User: The target is the colicin-D immunity protein.

Target sequence: MSKIKLIELGKDFLNKKITADDFVSNIVLARRELYGVEEPNKDINHCGGELFIIADCYNPEPDRESYELDEAGLRNEVRATLEKFKLL

Starting minibinder: MTERALQLRKALYEGLMAKKKVEDNPEISAKEVVKLMEKLLERMKKIKPEHADELEKDFGKIMEKVLKYGEGDNEFLVDSMHKVIKVMQHIRAQ

Modelled complex:
Amino acid sequence: MSKIKLIELGKDFLNKKITADDFVSNIVLARRELYGVEEPNKDINHCGGELFIIADCYNPEPDRESYELDEAGLRNEVRATLEKFKLL
Amino acid sequence: MTERALQLRKALYEGLMAKKKVEDNPEISAKEVVKLMEKLLERMKKIKPEHADELEKDFGKIMEKVLKYGEGDNEFLVDSMHKVIKVMQHIRAQ
């Protein structure tokens, strides 16, 4: 498995193939499986790392802090991150 | 979610924002980047004091290279911030 999996999960979420909850839980699982795996592509390496933090900030409840994301915010940040690294 | 877990989530978010600041400011100096890293280090040491020695060691290695090699090389500075974030994620998982 490579960090490309994290990118694919982001795309699947943007294309509504998976829910926000599924995206977040699958990002955590994919990251765990990727522990210690070297990623030679610098854009994929950095993008995957940022997606993990963005997913960790997802909070669907009204009590979210200013830095936390509802689903719309999560979708916007995932899109912006993939575009930043030219992976979308 | 515990107060400590919320503090760790917020610290990692702040790490991401610091990385974006370095990316968005190509003129940023190596010394300014070290100051951003020192703020993150002090935040993490307060949240997880039981890991303070490991944090000092790992951040210190990265900051030393930033000061020695980072001036004028924004890509290296961004990569170094990424490495600091990886240390923070590792310590959170402990």

Model: All structures here are computed models of the binder with its target, and the binding outcomes are predictions drawn from them, not measurements.

User: Is Ala93Leu, in the binder's helix 4, likely to harm binding?

Model: No, it is predicted to help. Neither alanine nor leucine keeps a steady hold on the target in these models, so the gain has no clear local cause, though binder Asp79 adds a salt bridge to target Lys42. This variant becomes the reference, the best design so far and the base for the next change.

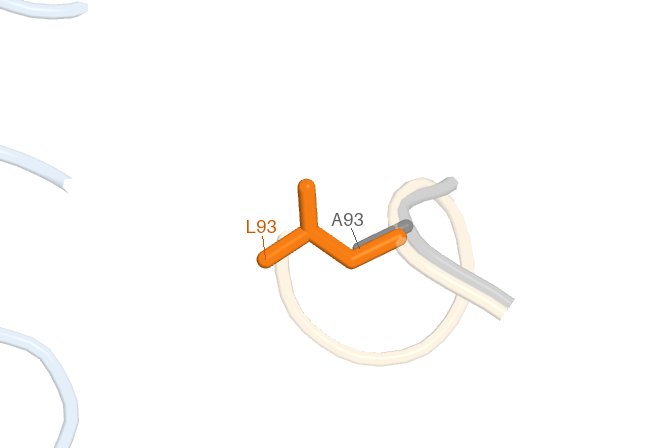
Ala93Leu, with the old side chain gray and the new one orange; target residues, blue in close-ups, are too distant to be drawn here. Dashes in these pictures mark polar contacts in a single prediction; the discussion ignores those that don't recur across predictions.

User: Does Tyr13Asn, in helix 1, improve affinity?

Model: No, predicted affinity drops sharply. Binder Tyr13 rests against target Cys57 and Tyr67, and with asparagine the binder cannot be placed reliably. A small polar amide probably cannot cover the same surface as the ring.

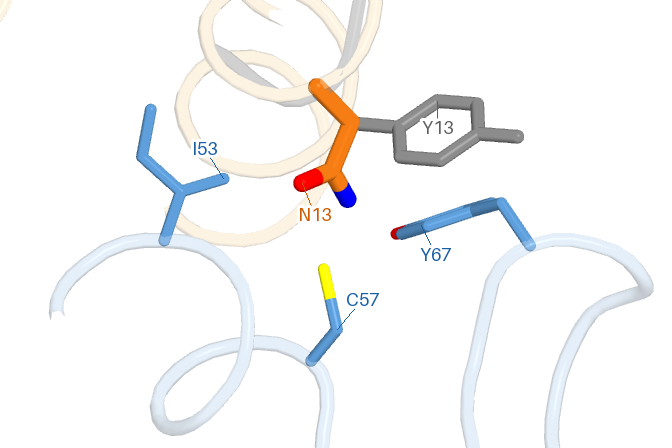
Tyr13Asn, overlaid on the reference pose, with target Ile53, Cys57 and Tyr67.

User: True or false: Arg9Glu, also in helix 1, changes binding very little.

Model: False; predicted binding deteriorates greatly. Binder Arg9 forms salt bridges with target Asp56 and Glu68, hydrogen-bonds to the Asp56 backbone and leans on Tyr67. Glutamate yields no dependable pose, plausibly because this acidic patch repels it.

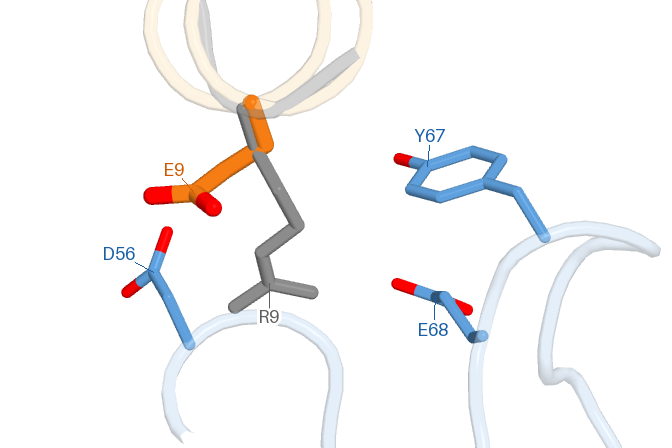
Arg9Glu, overlaid on the reference pose, with target Asp56, Tyr67 and Glu68.

User: Is Arg9Val likely to be harmful?

Model: Yes, it is predicted to be very harmful, and the binder's placement is again uncertain. Valine carries no charge, which suggests that losing arginine's reach and polar bonds is costly even without repulsion.

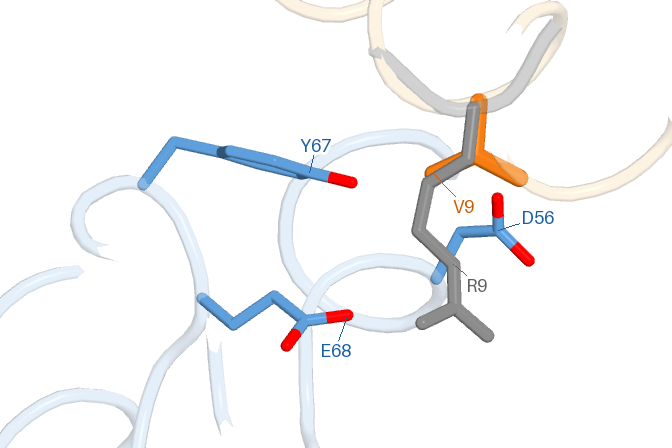
Arg9Val, overlaid on the reference pose, with target Asp56, Tyr67 and Glu68.

User: Tell me whether Gln89Phe, in helix 4, improves affinity.

Model: No, computed affinity falls steeply. Binder Gln89 only grazes target Phe52 and Ile53, yet phenylalanine leaves no convincing complex. The rigid ring may not fit, but such light contacts do not establish a cause.

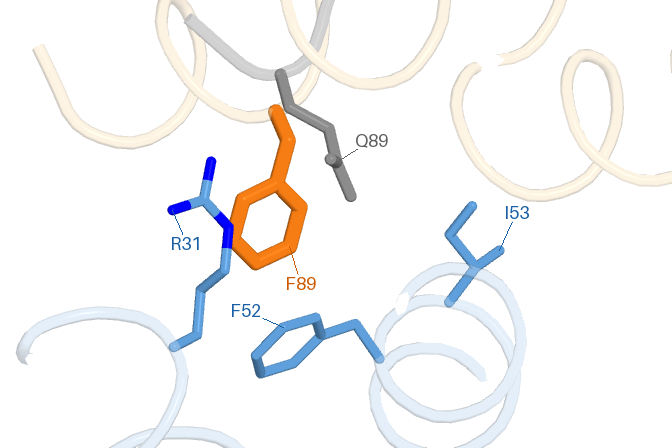
Gln89Phe beside target Arg31, Phe52 and Ile53.

User: True or false: Lys19His, in helix 1, makes little difference.

Model: False; modelled binding is far worse. Binder Lys19 lies against target His46, hydrogen-bonds to it and pairs with Glu50. With histidine, no reliable pose emerges. Being shorter and mostly uncharged, it probably cannot span both partners.

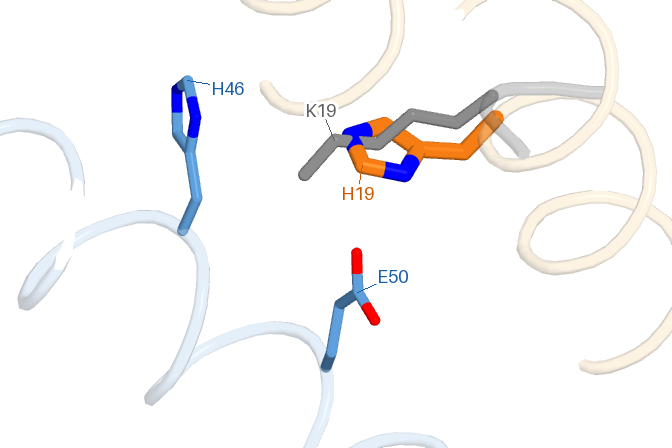
Lys19His with target His46 and Glu50.

User: Is the neighbouring change Lys20Thr likely to hurt?

Model: Yes, a large loss is predicted. Binder Lys20 makes a salt bridge with target Glu77, and the threonine variant has no well-defined placement. Losing the charge may matter, as may threonine's poorer fit in a helix.

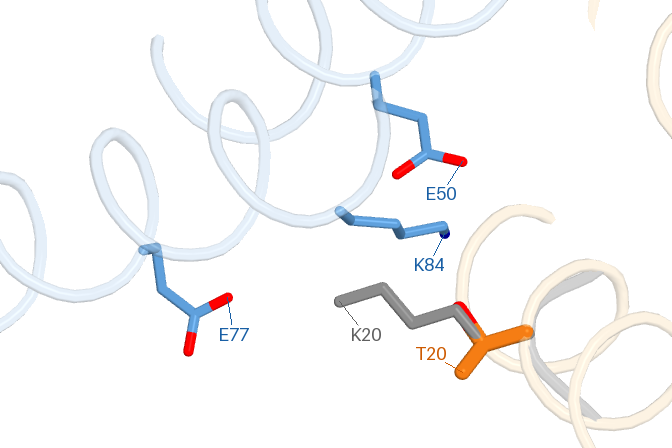
Lys20Thr, overlaid on the reference pose, with target Glu50, Glu77 and Lys84.

User: Does Arg92Lys, in helix 4, raise affinity?

Model: Yes, predicted affinity improves greatly. Binder Arg92 pairs with target Asp56 but sits near the positive Arg31. Lysine keeps the salt bridge, avoids that like-charge encounter and settles against target Phe52, so its smaller charged tip seems to fit better.

Elsewhere, binder Arg9 gains packing with target Cys57 and Glu68, and binder Leu12 with target Ile53, while binder Asp79 loses its bridge to target Lys42. The reference now carries Arg92Lys+Ala93Leu.

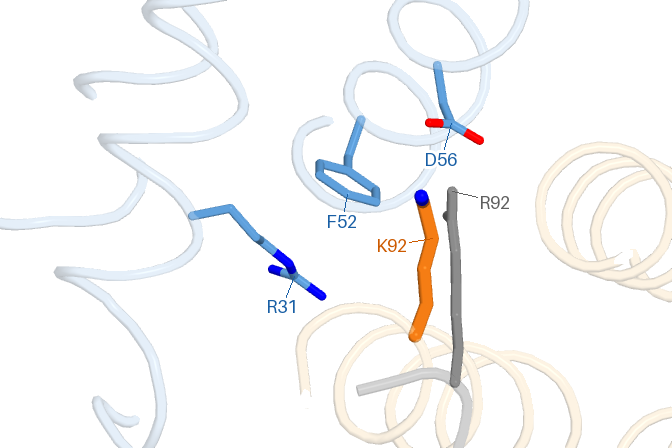
Arg92Lys among target Arg31, Phe52 and Asp56.

User: True or false: against this reference, Gln89Lys hardly affects binding.

Model: False; expected binding deteriorates sharply. In this reference, binder Gln89 hydrogen-bonds to target Arg31 and the Gly49 backbone and touches Phe52. Lysine keeps the latter contacts and reaches target Ile53, but replaces the Arg31 bond with a nearby like charge, the likely problem. Binder Leu12 and Leu93 also lose their packing against target Ile53 and Arg32, respectively.

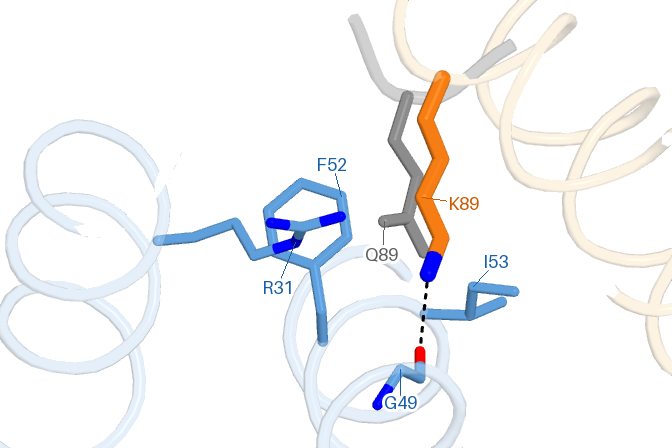
Gln89Lys with target Arg31, Gly49, Phe52 and Ile53.

User: Is His82Ser, in helix 4, likely to damage binding?

Model: Yes, the predicted damage is severe. Binder His82 nestles against target Asn45 and His46 and hydrogen-bonds to the Asn45 backbone. Serine gives no trustworthy pose, perhaps because it is too short to reach them.

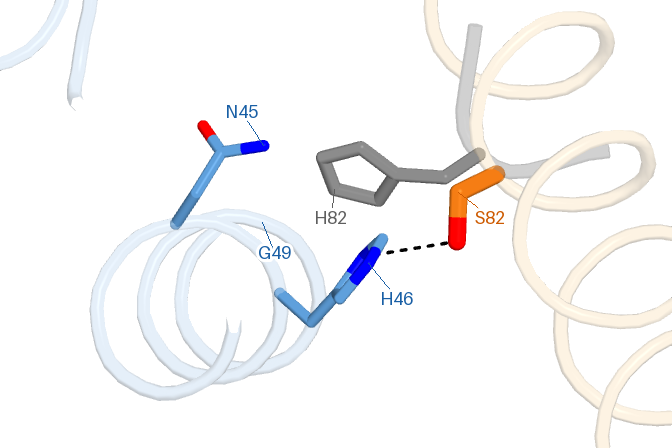
His82Ser near target Asn45, His46 and Gly49.

User: Does Lys86Asp, one helical turn along, improve affinity?

Model: Yes, computed affinity rises greatly. Binder Lys86 sits near target Lys3, positive against positive. Aspartate instead forms a salt bridge with target Arg31 and hydrogen-bonds to it through its own backbone, so an acid appears to suit this basic patch.

Binder Arg9 adds a bond to the target's Tyr58 backbone, and binder Ile85 and Lys92 gain packing with target Ile53 and Asp56, respectively, though binder His90 loses its hydrogen bond to target Tyr35. The reference becomes Lys86Asp+Arg92Lys+Ala93Leu.

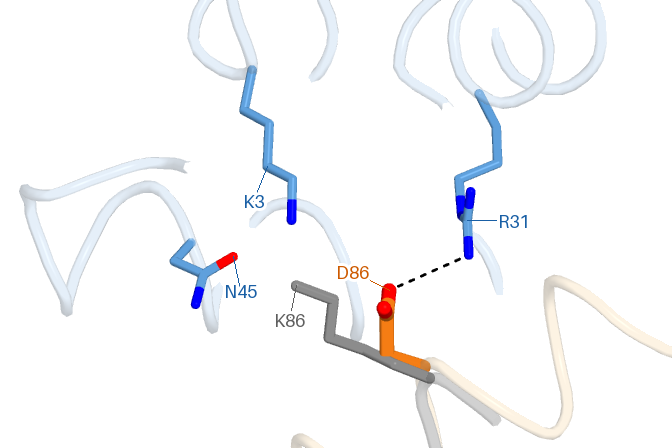
Lys86Asp with target Lys3, Arg31 and Asn45.

User: True or false: Arg9Met leaves binding much as it is.

Model: False; predicted binding weakens. Like arginine, methionine lies along target Asp56, Cys57, Tyr67 and Glu68, but it lacks the Glu68 salt bridge and the bonds to the Asp56 and Tyr58 backbones. A long chain apparently does part of the job, and arginine's charged tip the rest.

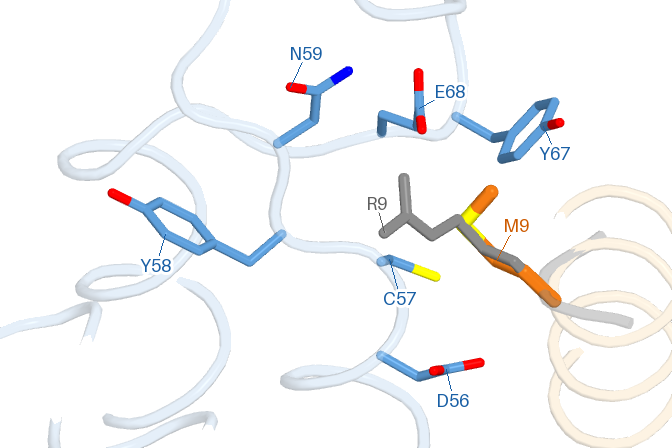
Arg9Met among target Asp56, Cys57, Tyr58, Tyr67 and Glu68.

User: Is Tyr13Ile likely to be harmful?

Model: Yes, modelled binding suffers badly. Isoleucine still touches target Cys57 and Tyr67, so the local contacts do not explain the loss. However, binder Arg9 loses its packing with target Asp56 and its bond to Tyr58, and binder Ile85 parts from target Ile53. The broad ring may help seat the surrounding interface.

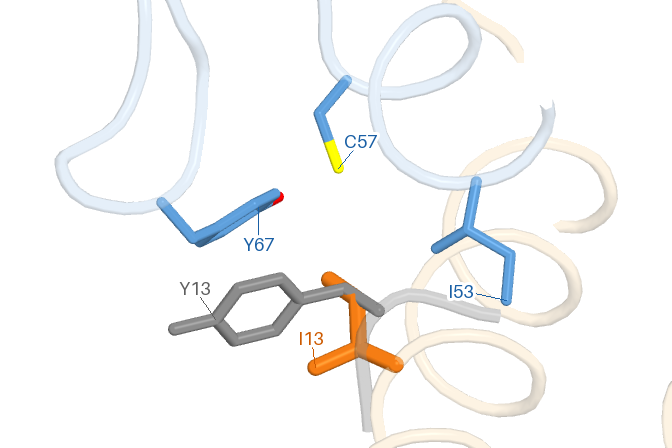
Tyr13Ile beside target Ile53, Cys57 and Tyr67.

User: Tell me whether Lys19Arg improves affinity.

Model: No, predicted affinity drops a long way. Arginine keeps the salt bridge to target Glu50, but gives up lysine's contacts with His46 and approaches the positive Lys84. Binder Leu12 also leaves target Ile53, and binder His82 loses its bond to target Asn45. Charge alone seems insufficient here.

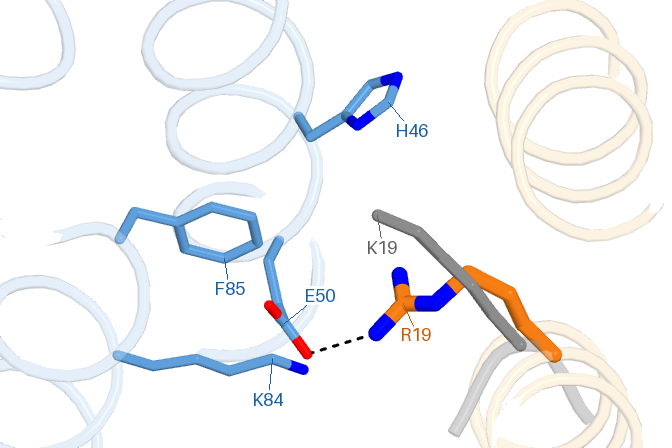
Lys19Arg with target His46, Glu50, Lys84 and Phe85.

User: True or false: Asp79Tyr, in helix 4, changes binding very little.

Model: True; predicted binding is about the same. Binder Asp79 hydrogen-bonds to target His46, whereas tyrosine merely brushes Asn45 and His46, so that bond looks dispensable. This step leaves the reference unchanged.

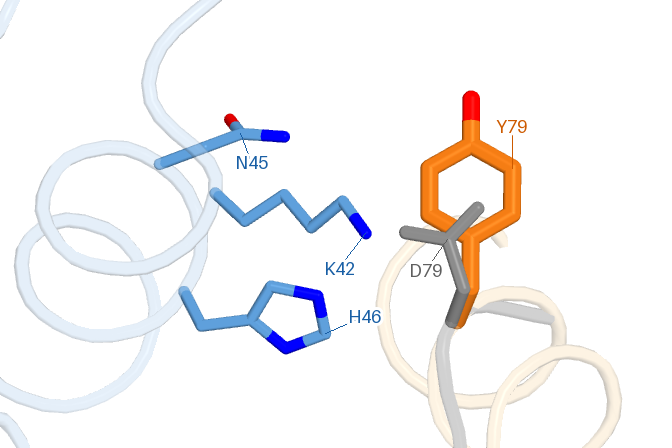
Asp79Tyr near target Lys42, Asn45 and His46.

User: Is His82Asp likely to harm binding?

Model: No, it is predicted to be neutral. Aspartate preserves the hydrogen bond to target Asn45 and the packing with His46, and binder Asp86 gains a salt bridge to target Lys3. Those retained contacts may be what serine cannot supply, although that step uses an earlier reference. The binder keeps His82.

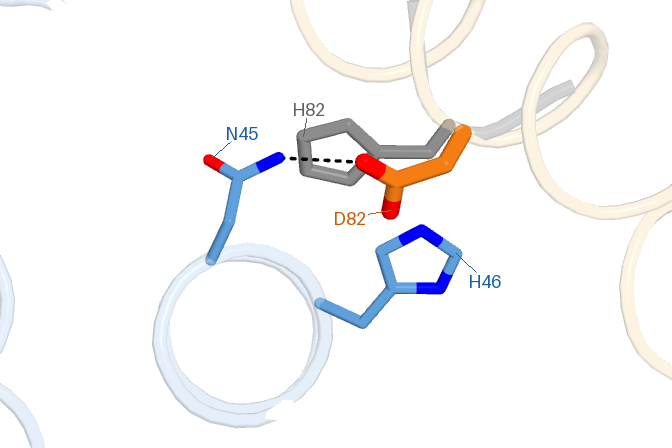
His82Asp beside target Asn45 and His46.

User: Does Leu93Arg improve affinity?

Model: No, expected affinity falls sharply. In the current reference, binder Leu93 is tucked against target Arg31, Arg32 and Phe52, and its backbone hydrogen-bonds to Arg32. Arginine touches target Arg31 and Tyr35 but brings a positive charge close to the former. Binder Asp86 and Gln89 both lose hydrogen bonds to target Arg31, suggesting that repulsion unsettles this network.

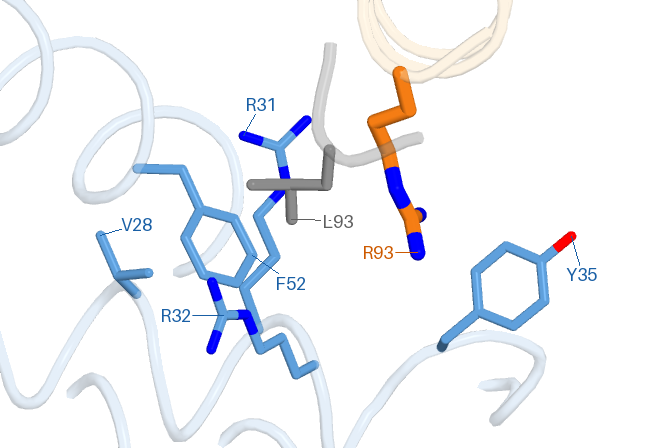
Leu93Arg among target Val28, Arg31, Arg32, Tyr35 and Phe52.

User: True or false: Asp86Glu has little effect on binding.

Model: True; computed binding holds steady. Glutamate keeps the hydrogen bond from its backbone to target Arg31, while its salt bridge moves to target Lys3. Either acid appears able to find a positive partner, and the reference retains Asp86.

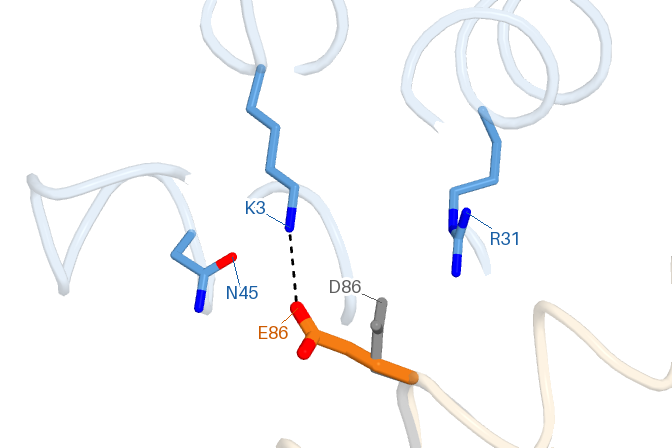
Asp86Glu with target Lys3, Arg31 and Asn45.

User: Which design ranks highest overall?

Model: Lys86Asp+Arg92Lys+Ala93Leu, which has a confidently modelled interface and is predicted to bind far better than the start.

Its sequence: MTERALQLRKALYEGLMAKKKVEDNPEISAKEVVKLMEKLLERMKKIKPEHADELEKDFGKIMEKVLKYGEGDNEFLVDSMHKVIDVMQHIKLQ

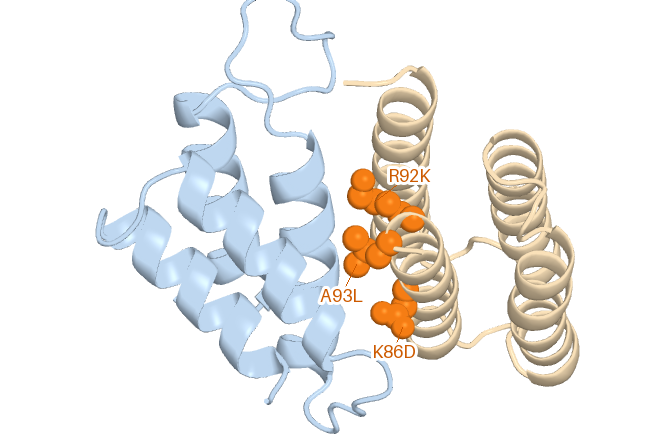
The whole complex, with the target pale blue, the binder pale orange and the side chains of Lys86Asp+Arg92Lys+Ala93Leu as orange spheres.

User: What does this target want from a binder?

Model: On the binder's helix 1, the predictions favor arginine at 9 for the acidic patch around target Asp56 and Glu68, tyrosine at 13 against target Cys57 and Tyr67, and lysine at 19 between target His46 and Glu50. Binder Lys20 is preferred to threonine, although it has no steady contact in the final model. Binder Leu12, Leu16 and Ile85 cover target Ile53, but no change tests them.

On helix 4, they favor side chains that suit the surroundings of target Arg31 and Phe52: an acid at 86, glutamine at 89, leucine at 93, and lysine at 92 to pair with target Asp56. Binder position 82 accepts histidine or aspartate, both of which reach target Asn45 and His46, while 79 tolerates tyrosine.

They disfavor positive charge close to target Arg31 or Lys3, phenylalanine at binder position 89, serine at 82, and smaller side chains at 9 or 13. Nor do they treat lysine and arginine as interchangeable: at both 19 and 92, lysine is predicted to do far better.